Target, the PTS HPr component phosphorylation site from Lachnospiraceae bacterium KH1T2 (possibly a single domain of the protein): MPQSVKVSLGNEKQIKDFLNINMKSDCEIDVVNGQSYVDGKSVIGLMTLNLYEPLEVYVIGNQNEVEEVKERYQNSNLLYTE

Starting antibody Fv, heavy chain (HC) and light chain (LC): VH: QVQLVQSGAEVKKPGSSVKVSCKASGGSFIKDPVSWVRQAPGQGLEWMGWISPVFDATNYAQKFQGRVIITADESSNTAYMELNSLKSEDTAVYYCAKRDNERHYPEDDRNVLALAIWGQGTMVTVSS VL: DIVLTQTPLSLPVSLGDQASISCRSSQSLVDSNGNTQLHWYLQKPGQSPKLLIYKVSNRASGVPDRFSGSGSGTDFTLKISRVEAEDLGVYFCSQTDPSLRTTFGAGTKLELK

The site combined helical residues, including I15, V43, I44, L46, M47 and T48, with the loop from L49 to E53 and a polar stretch from N33 to Y37. Numbering is sequential along each chain; antibody residues are marked HC or LC, and unmarked residues are the target's. All structures were computed, and every verdict on binding is a prediction drawn from a modelled interface, not a measurement. Each variant was built on and compared with the parent, the best design up to that point.

The first variant changed L to A at LC position 100, where the CDR-L3 leucine lay against M47. The calculation strongly disfavored it and gave no reliable binding geometry. Alanine has only a methyl group, so the likely cause was lost hydrophobic contact with the methionine.

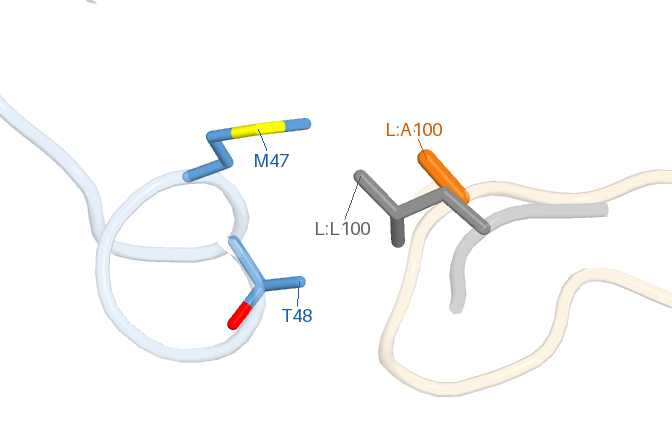
L to A at LC position 100 beside M47 and T48, with the old side chain gray, the new one orange and target residues blue. Only one of the repeated predictions is pictured each time, with dashes for its possible hydrogen bonds; the discussion ignores those that don't recur across predictions.

Next came L to Y at HC position 113, a CDR-H3 residue resting on T48. The ranking was essentially unchanged, and the parent stayed. Tyrosine kept the T48 contact. Elsewhere, HC R110 gained a salt bridge to E53 and HC N111 a hydrogen bond to the N33 backbone, while HC E102 left N50. There seemed to be room for a ring, but no net reward.

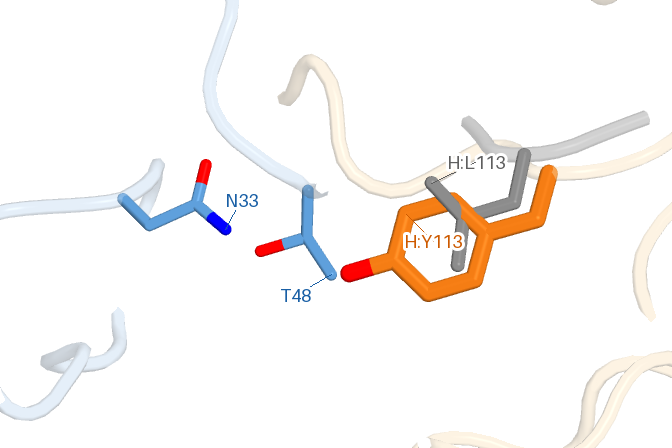
L to Y at HC position 113, with target N33 and T48.

One variant combined F to Y at HC position 55, N to S at LC position 35 and L to I at LC position 100. The CDR-H2 phenylalanine sat among I15, V43, L46, M47 and L51, the asparagine grazed S36, and the leucine met M47. The result was a large predicted loss, with no dependable placement on the target. A hydroxyl in that nonpolar pocket could be costly, but none of the mutations was isolated.

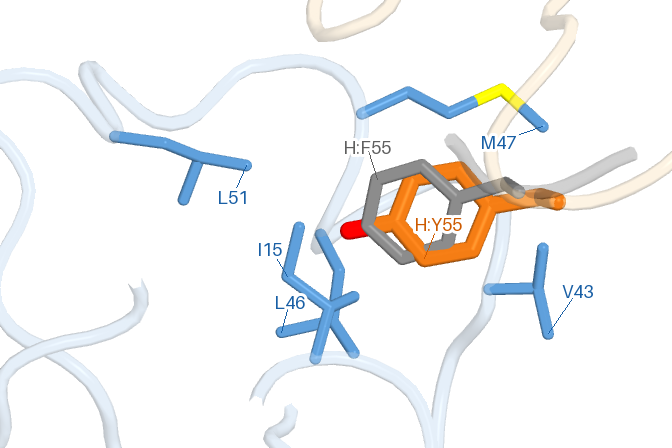
F to Y at HC position 55, with target I15, V43, L46, M47 and L51.

Another joined S to T at HC position 28, K to Y at HC position 31 and F to P at HC position 55. In CDR-H1, the serine made a backbone hydrogen bond to Y52, while the lysine touched G10, L51 and Y52 and bonded to the L51 backbone. The phenylalanine occupied its pocket. This variant ranked far lower and could not be placed with confidence. Proline removes the aromatic ring and constrains the backbone, though the CDR-H1 mutations may also have contributed.

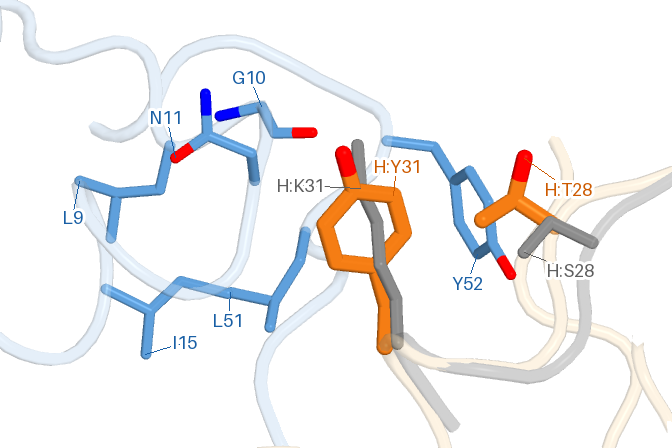
K to Y at HC position 31 and S to T at HC position 28, overlaid on the parent's pose, with target G10, L51 and Y52.

F to A at HC position 55 was then paired with E to D at HC position 102, shortening both the pocket residue and a CDR-H3 glutamate that leaned on N50. The pair was disfavored by the calculation, and its orientation was uncertain. An emptied pocket is a plausible cause, although the aspartate's share is unknown.

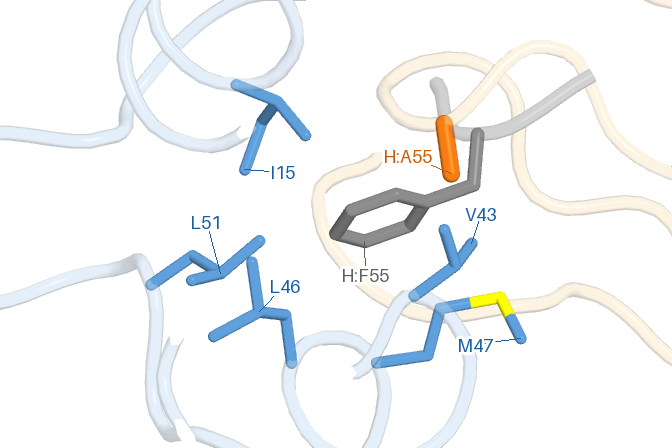
F to A at HC position 55, with target I15, V43, L46, M47 and L51.

The following variant carried N to R at HC position 101 and P to L at LC position 98. Both old residues were peripheral, the asparagine brushing N50 and Y52 and the proline brushing I44. It ranked lower. Without a trustworthy model of the complex, the contacts offered no explanation.

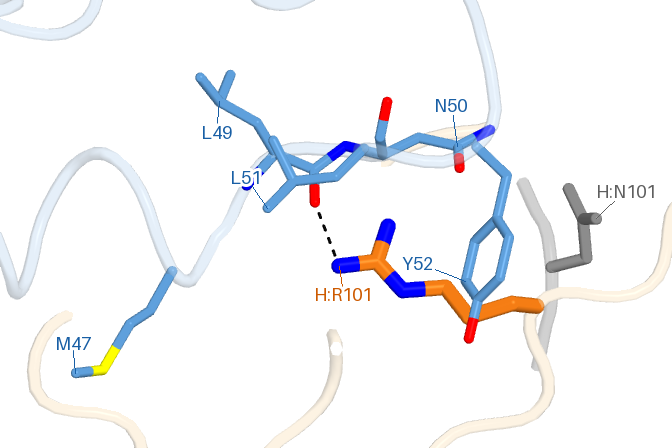
N to R at HC position 101, with target N50, L51 and Y52.

F to L at HC position 55 was tried alone, replacing the ring that reached from I15 across to M47 and L51. The predicted loss was large, and no convincing pose emerged. Leucine is also hydrophobic, which suggests that the pocket needed the size and flat shape of phenylalanine as well as its nonpolar character.

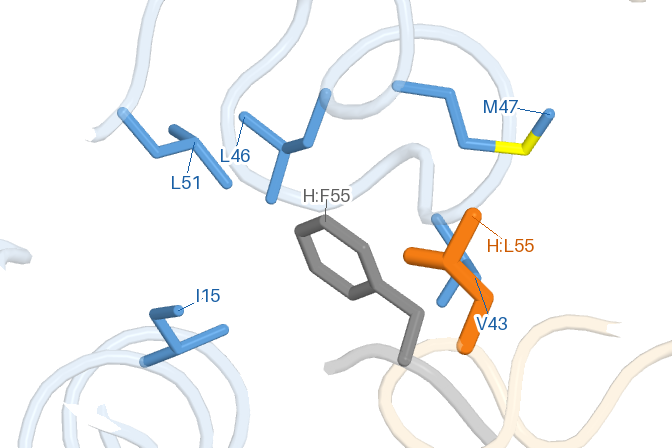
F to L at HC position 55, with target I15, V43, L46, M47 and L51.

R to S at HC position 103 came with L to E at LC position 100. The arginine had formed a salt bridge with E53, and the leucine had covered M47. The calculation ranked this variant far below the parent and left its binding mode unresolved. Removing an ion pair or putting a carboxylate beside methionine could each have been responsible.

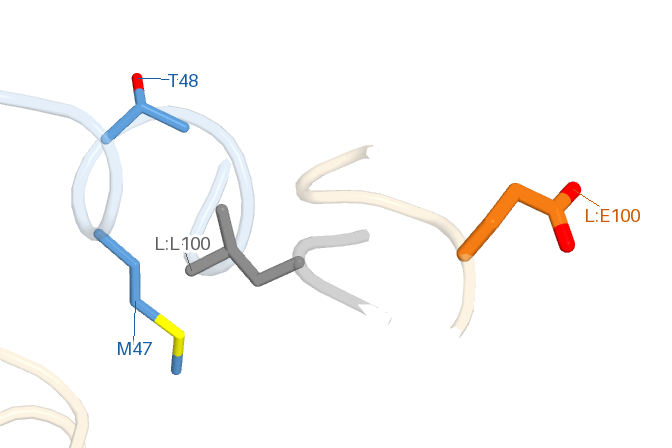
L to E at LC position 100, overlaid on the parent's pose, with target M47 and T48.

In CDR-L1, N to Q at LC position 33 lengthened an amide that touched S36. The modelled interface held level, so the parent was retained. Glutamine kept that contact and added a hydrogen bond to the Y37 backbone. An exposed hydrogen bond often just replaces one to water, which may explain why it earned little.

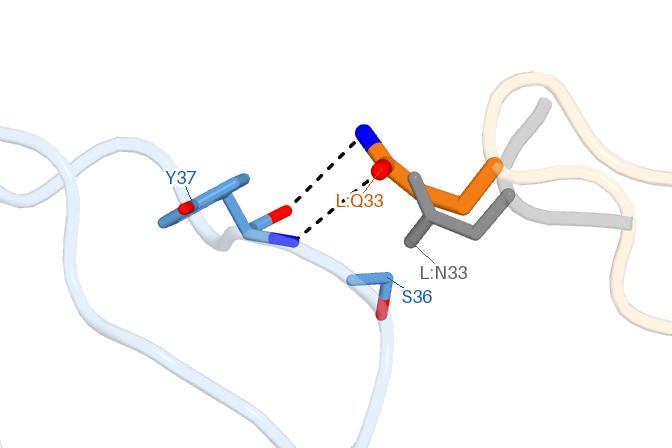
N to Q at LC position 33, with target S36 and Y37.

V to I at HC position 54 added one carbon to a CDR-H2 residue lying against E12 and I15. The calculation favored it, and it became the parent. Isoleucine kept I15 and reached G10, N11 and L51 in place of E12, while LC L100 picked up T48. The larger side chain probably filled space at the rim of the pocket while leaving HC F55 in place.

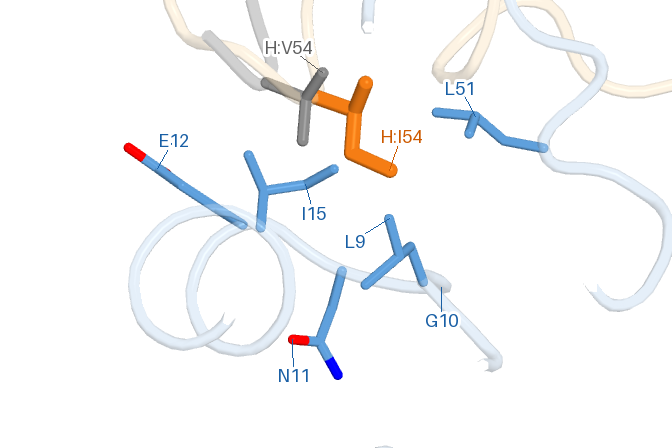
V to I at HC position 54, with target G10, N11, E12, I15 and L51.

The new parent received D to A at HC position 32, N to K at LC position 33 and L to V at LC position 100. The aspartate skimmed Y52, the asparagine contacted S36 and the Y37 backbone, and the leucine lay on M47 and T48. The modelled interface deteriorated. Lysine added contact with Y37, but alanine made no lasting contact and valine hardly reached its partners. The antibody also shifted, losing hydrogen bonds from HC S28 to Y52 and HC K31 to L51. Those losses probably outweighed the new contacts, though no single mutation could be blamed.

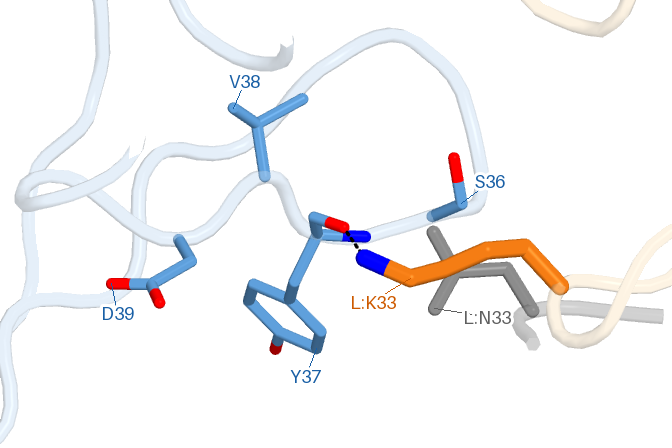
N to K at LC position 33, with target S36, Y37, V38 and D39.

E to Q at HC position 102, which touched N50, was combined with L to N at LC position 100, which touched M47 and T48. This variant was heavily disfavored. Glutamine preserved the N50 contact, whereas asparagine made no consistent contact with the target. That points to the missing leucine, in keeping with the earlier alanine result, without proving it.

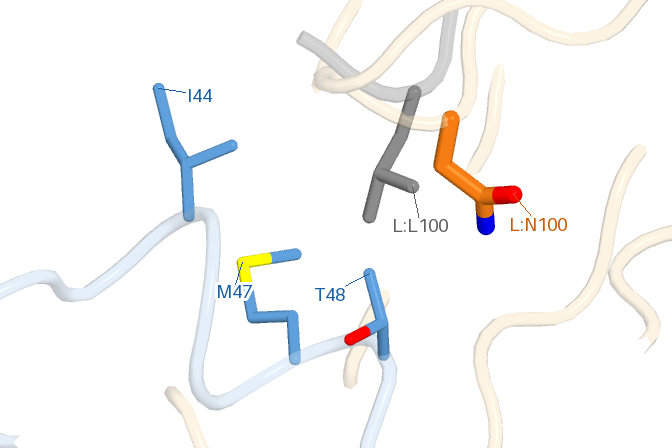
L to N at LC position 100, with target I44, M47 and T48.

The next variant made P to I at HC position 33, N to L at HC position 101 and S to D at LC position 99. The old residues had only glancing contacts: proline with M47, asparagine with N50 and Y52, and serine with I44. It ranked higher, and all three mutations were carried forward. Isoleucine settled against M47, and leucine against N50 and Y52, with a backbone hydrogen bond to N50. Aspartate stayed marginal. HC K31 and HC D32 gained contacts with Y52, although HC I54 lost G10 and L51, and HC R99 lost its bond to L49. Fuller nonpolar packing probably drove the predicted gain, but the credit belongs to the set.

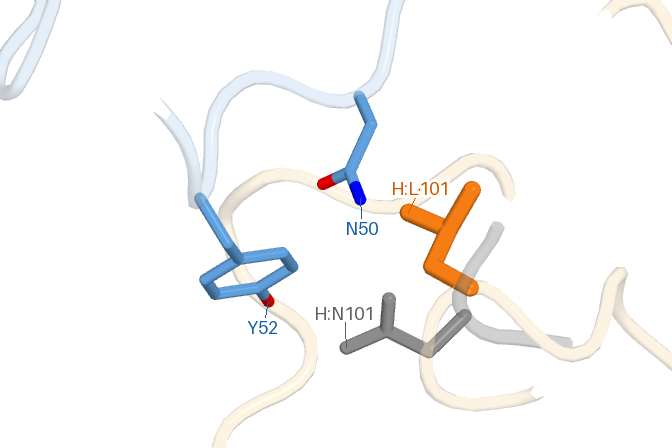
N to L at HC position 101, with target N50 and Y52.

K to L at HC position 31 was then joined with R to E at HC position 103. The lysine lay along G10, L51 and Y52, hydrogen bonding to the last two; the arginine by now had no persistent target contact. The modelled interface improved, and this became the parent. Leucine kept the packing and the backbone bond to Y52 but gave up the bond to L51, while glutamate stayed clear of the target. HC F29 and HC I30 gained backbone bonds to Y52 and HC S28 nestled against it, as HC D32 lost its Y52 contact and HC L101 its bond to N50. An uncharged side chain may have seated CDR-H1 better, though the two mutations were not separated.

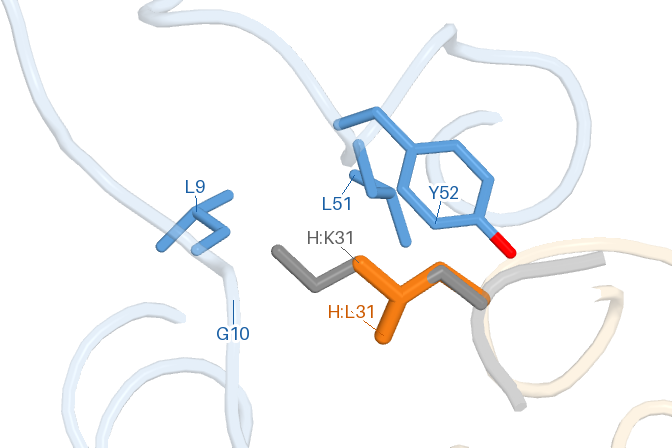
K to L at HC position 31, with target L9, G10, L51 and Y52.

S to D at HC position 28 altered a residue that both touched Y52 and bonded to it through the backbone. The calculation was indifferent, and serine stayed. Aspartate added a hydrogen bond to Y52 and HC E107 gained one to Q35, but HC F29 lost its bond to Y52. The changes may simply have cancelled.

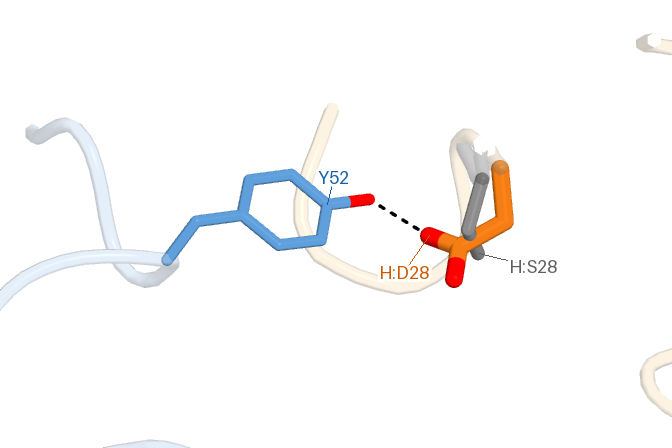
S to D at HC position 28, with target Y52.

F to I at HC position 55 placed a branched side chain where the ring contacted I15, V43, L46, M47 and L51. The outcome was a predicted loss. Isoleucine retained V43 and M47 but no longer reached I15, L46 or L51. As with leucine, a smaller aliphatic group apparently could not stand in for the ring.

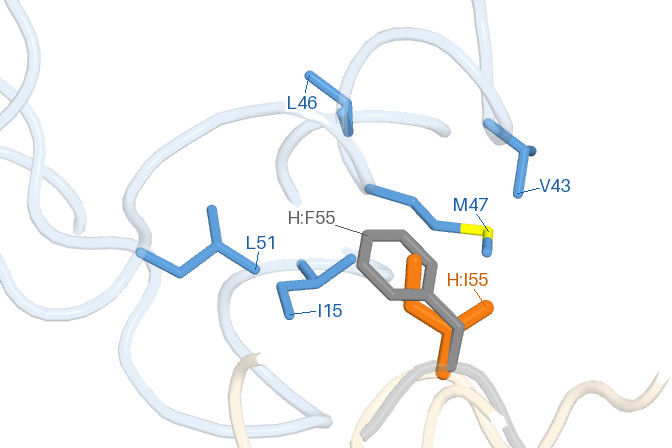
F to I at HC position 55, with target I15, V43, L46, M47 and L51.

I to L at HC position 30 accompanied P to Q at LC position 98. The isoleucine bonded to Y52 through its backbone, and the proline only brushed I44. The variant ranked alongside the parent and was not adopted. Both contacts persisted, though HC F29 lost its bond to Y52. Neither side chain was closely engaged, which probably explains the tolerance.

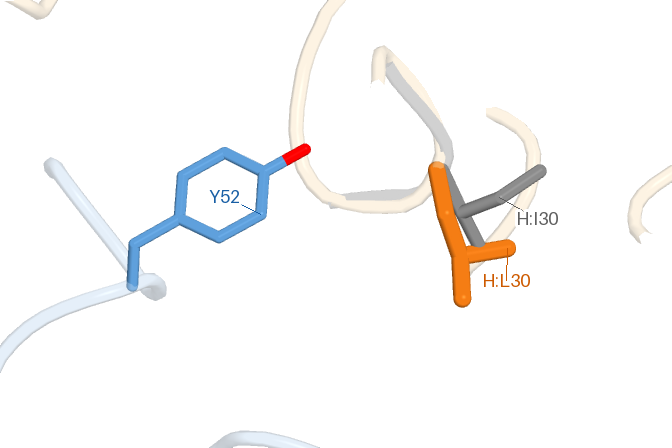
I to L at HC position 30, with target Y52.

S to M at HC position 52 was combined with R to S at HC position 110. The serine touched M47, while the arginine lay over N33 and G34 and formed a salt bridge with E53. The modelled interface deteriorated sharply. Methionine reached I44 as well as M47, and the new serine hydrogen bonded to N33, but the salt bridge disappeared. So did the Y52 contacts gained earlier by HC S28, HC F29 and HC I30. Crowding near M47, loss of the ion pair, or both may have been the cause.

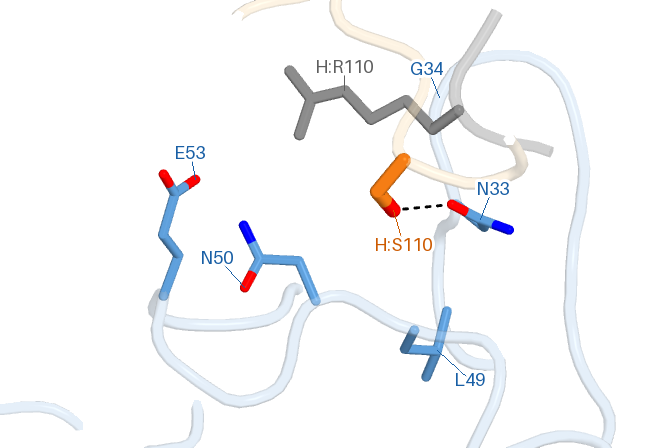
R to S at HC position 110, with target N33, G34, L49, N50 and E53.

The best design overall was the last parent: VH: QVQLVQSGAEVKKPGSSVKVSCKASGGSFILDIVSWVRQAPGQGLEWMGWISPIFDATNYAQKFQGRVIITADESSNTAYMELNSLKSEDTAVYYCAKRDLEEHYPEDDRNVLALAIWGQGTMVTVSS VL: DIVLTQTPLSLPVSLGDQASISCRSSQSLVDSNGNTQLHWYLQKPGQSPKLLIYKVSNRASGVPDRFSGSGSGTDFTLKISRVEAEDLGVYFCSQTDPDLRTTFGAGTKLELK

It carried K to L at HC position 31, P to I at HC position 33, V to I at HC position 54, N to L at HC position 101, R to E at HC position 103 and S to D at LC position 99. It ranked far higher than the start, with a confidently predicted interface.

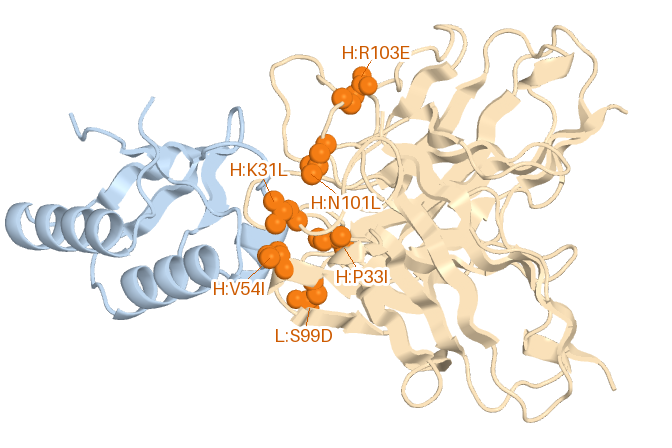
The whole final complex, with the target pale blue, the antibody pale orange and side chains that differ from the start as orange spheres.

Against this target, the predictions favor a hydrophobic core: phenylalanine at HC position 55 in the pocket of I15, V43, L46, M47 and L51, isoleucine beside it at HC position 54, and leucine at LC position 100 by M47 and T48. Nonpolar side chains at HC positions 31, 33 and 101 appear to suit L51, M47 and Y52, though they were favored only in combinations. The best model also used HC W50 against I44 and M47, CDR-H1 backbone bonds to Y52, HC R99 bonding to the backbone from M47 to L49, and HC R110 pairing with E53.

The calculations argue against replacing HC F55 or LC L100, since every variant that did so ranked lower, and against enlarging HC S52 while removing HC R110. Extra hydrogen bonds at the edge brought no clear predicted gain; closer nonpolar packing around the intact core was the more promising route.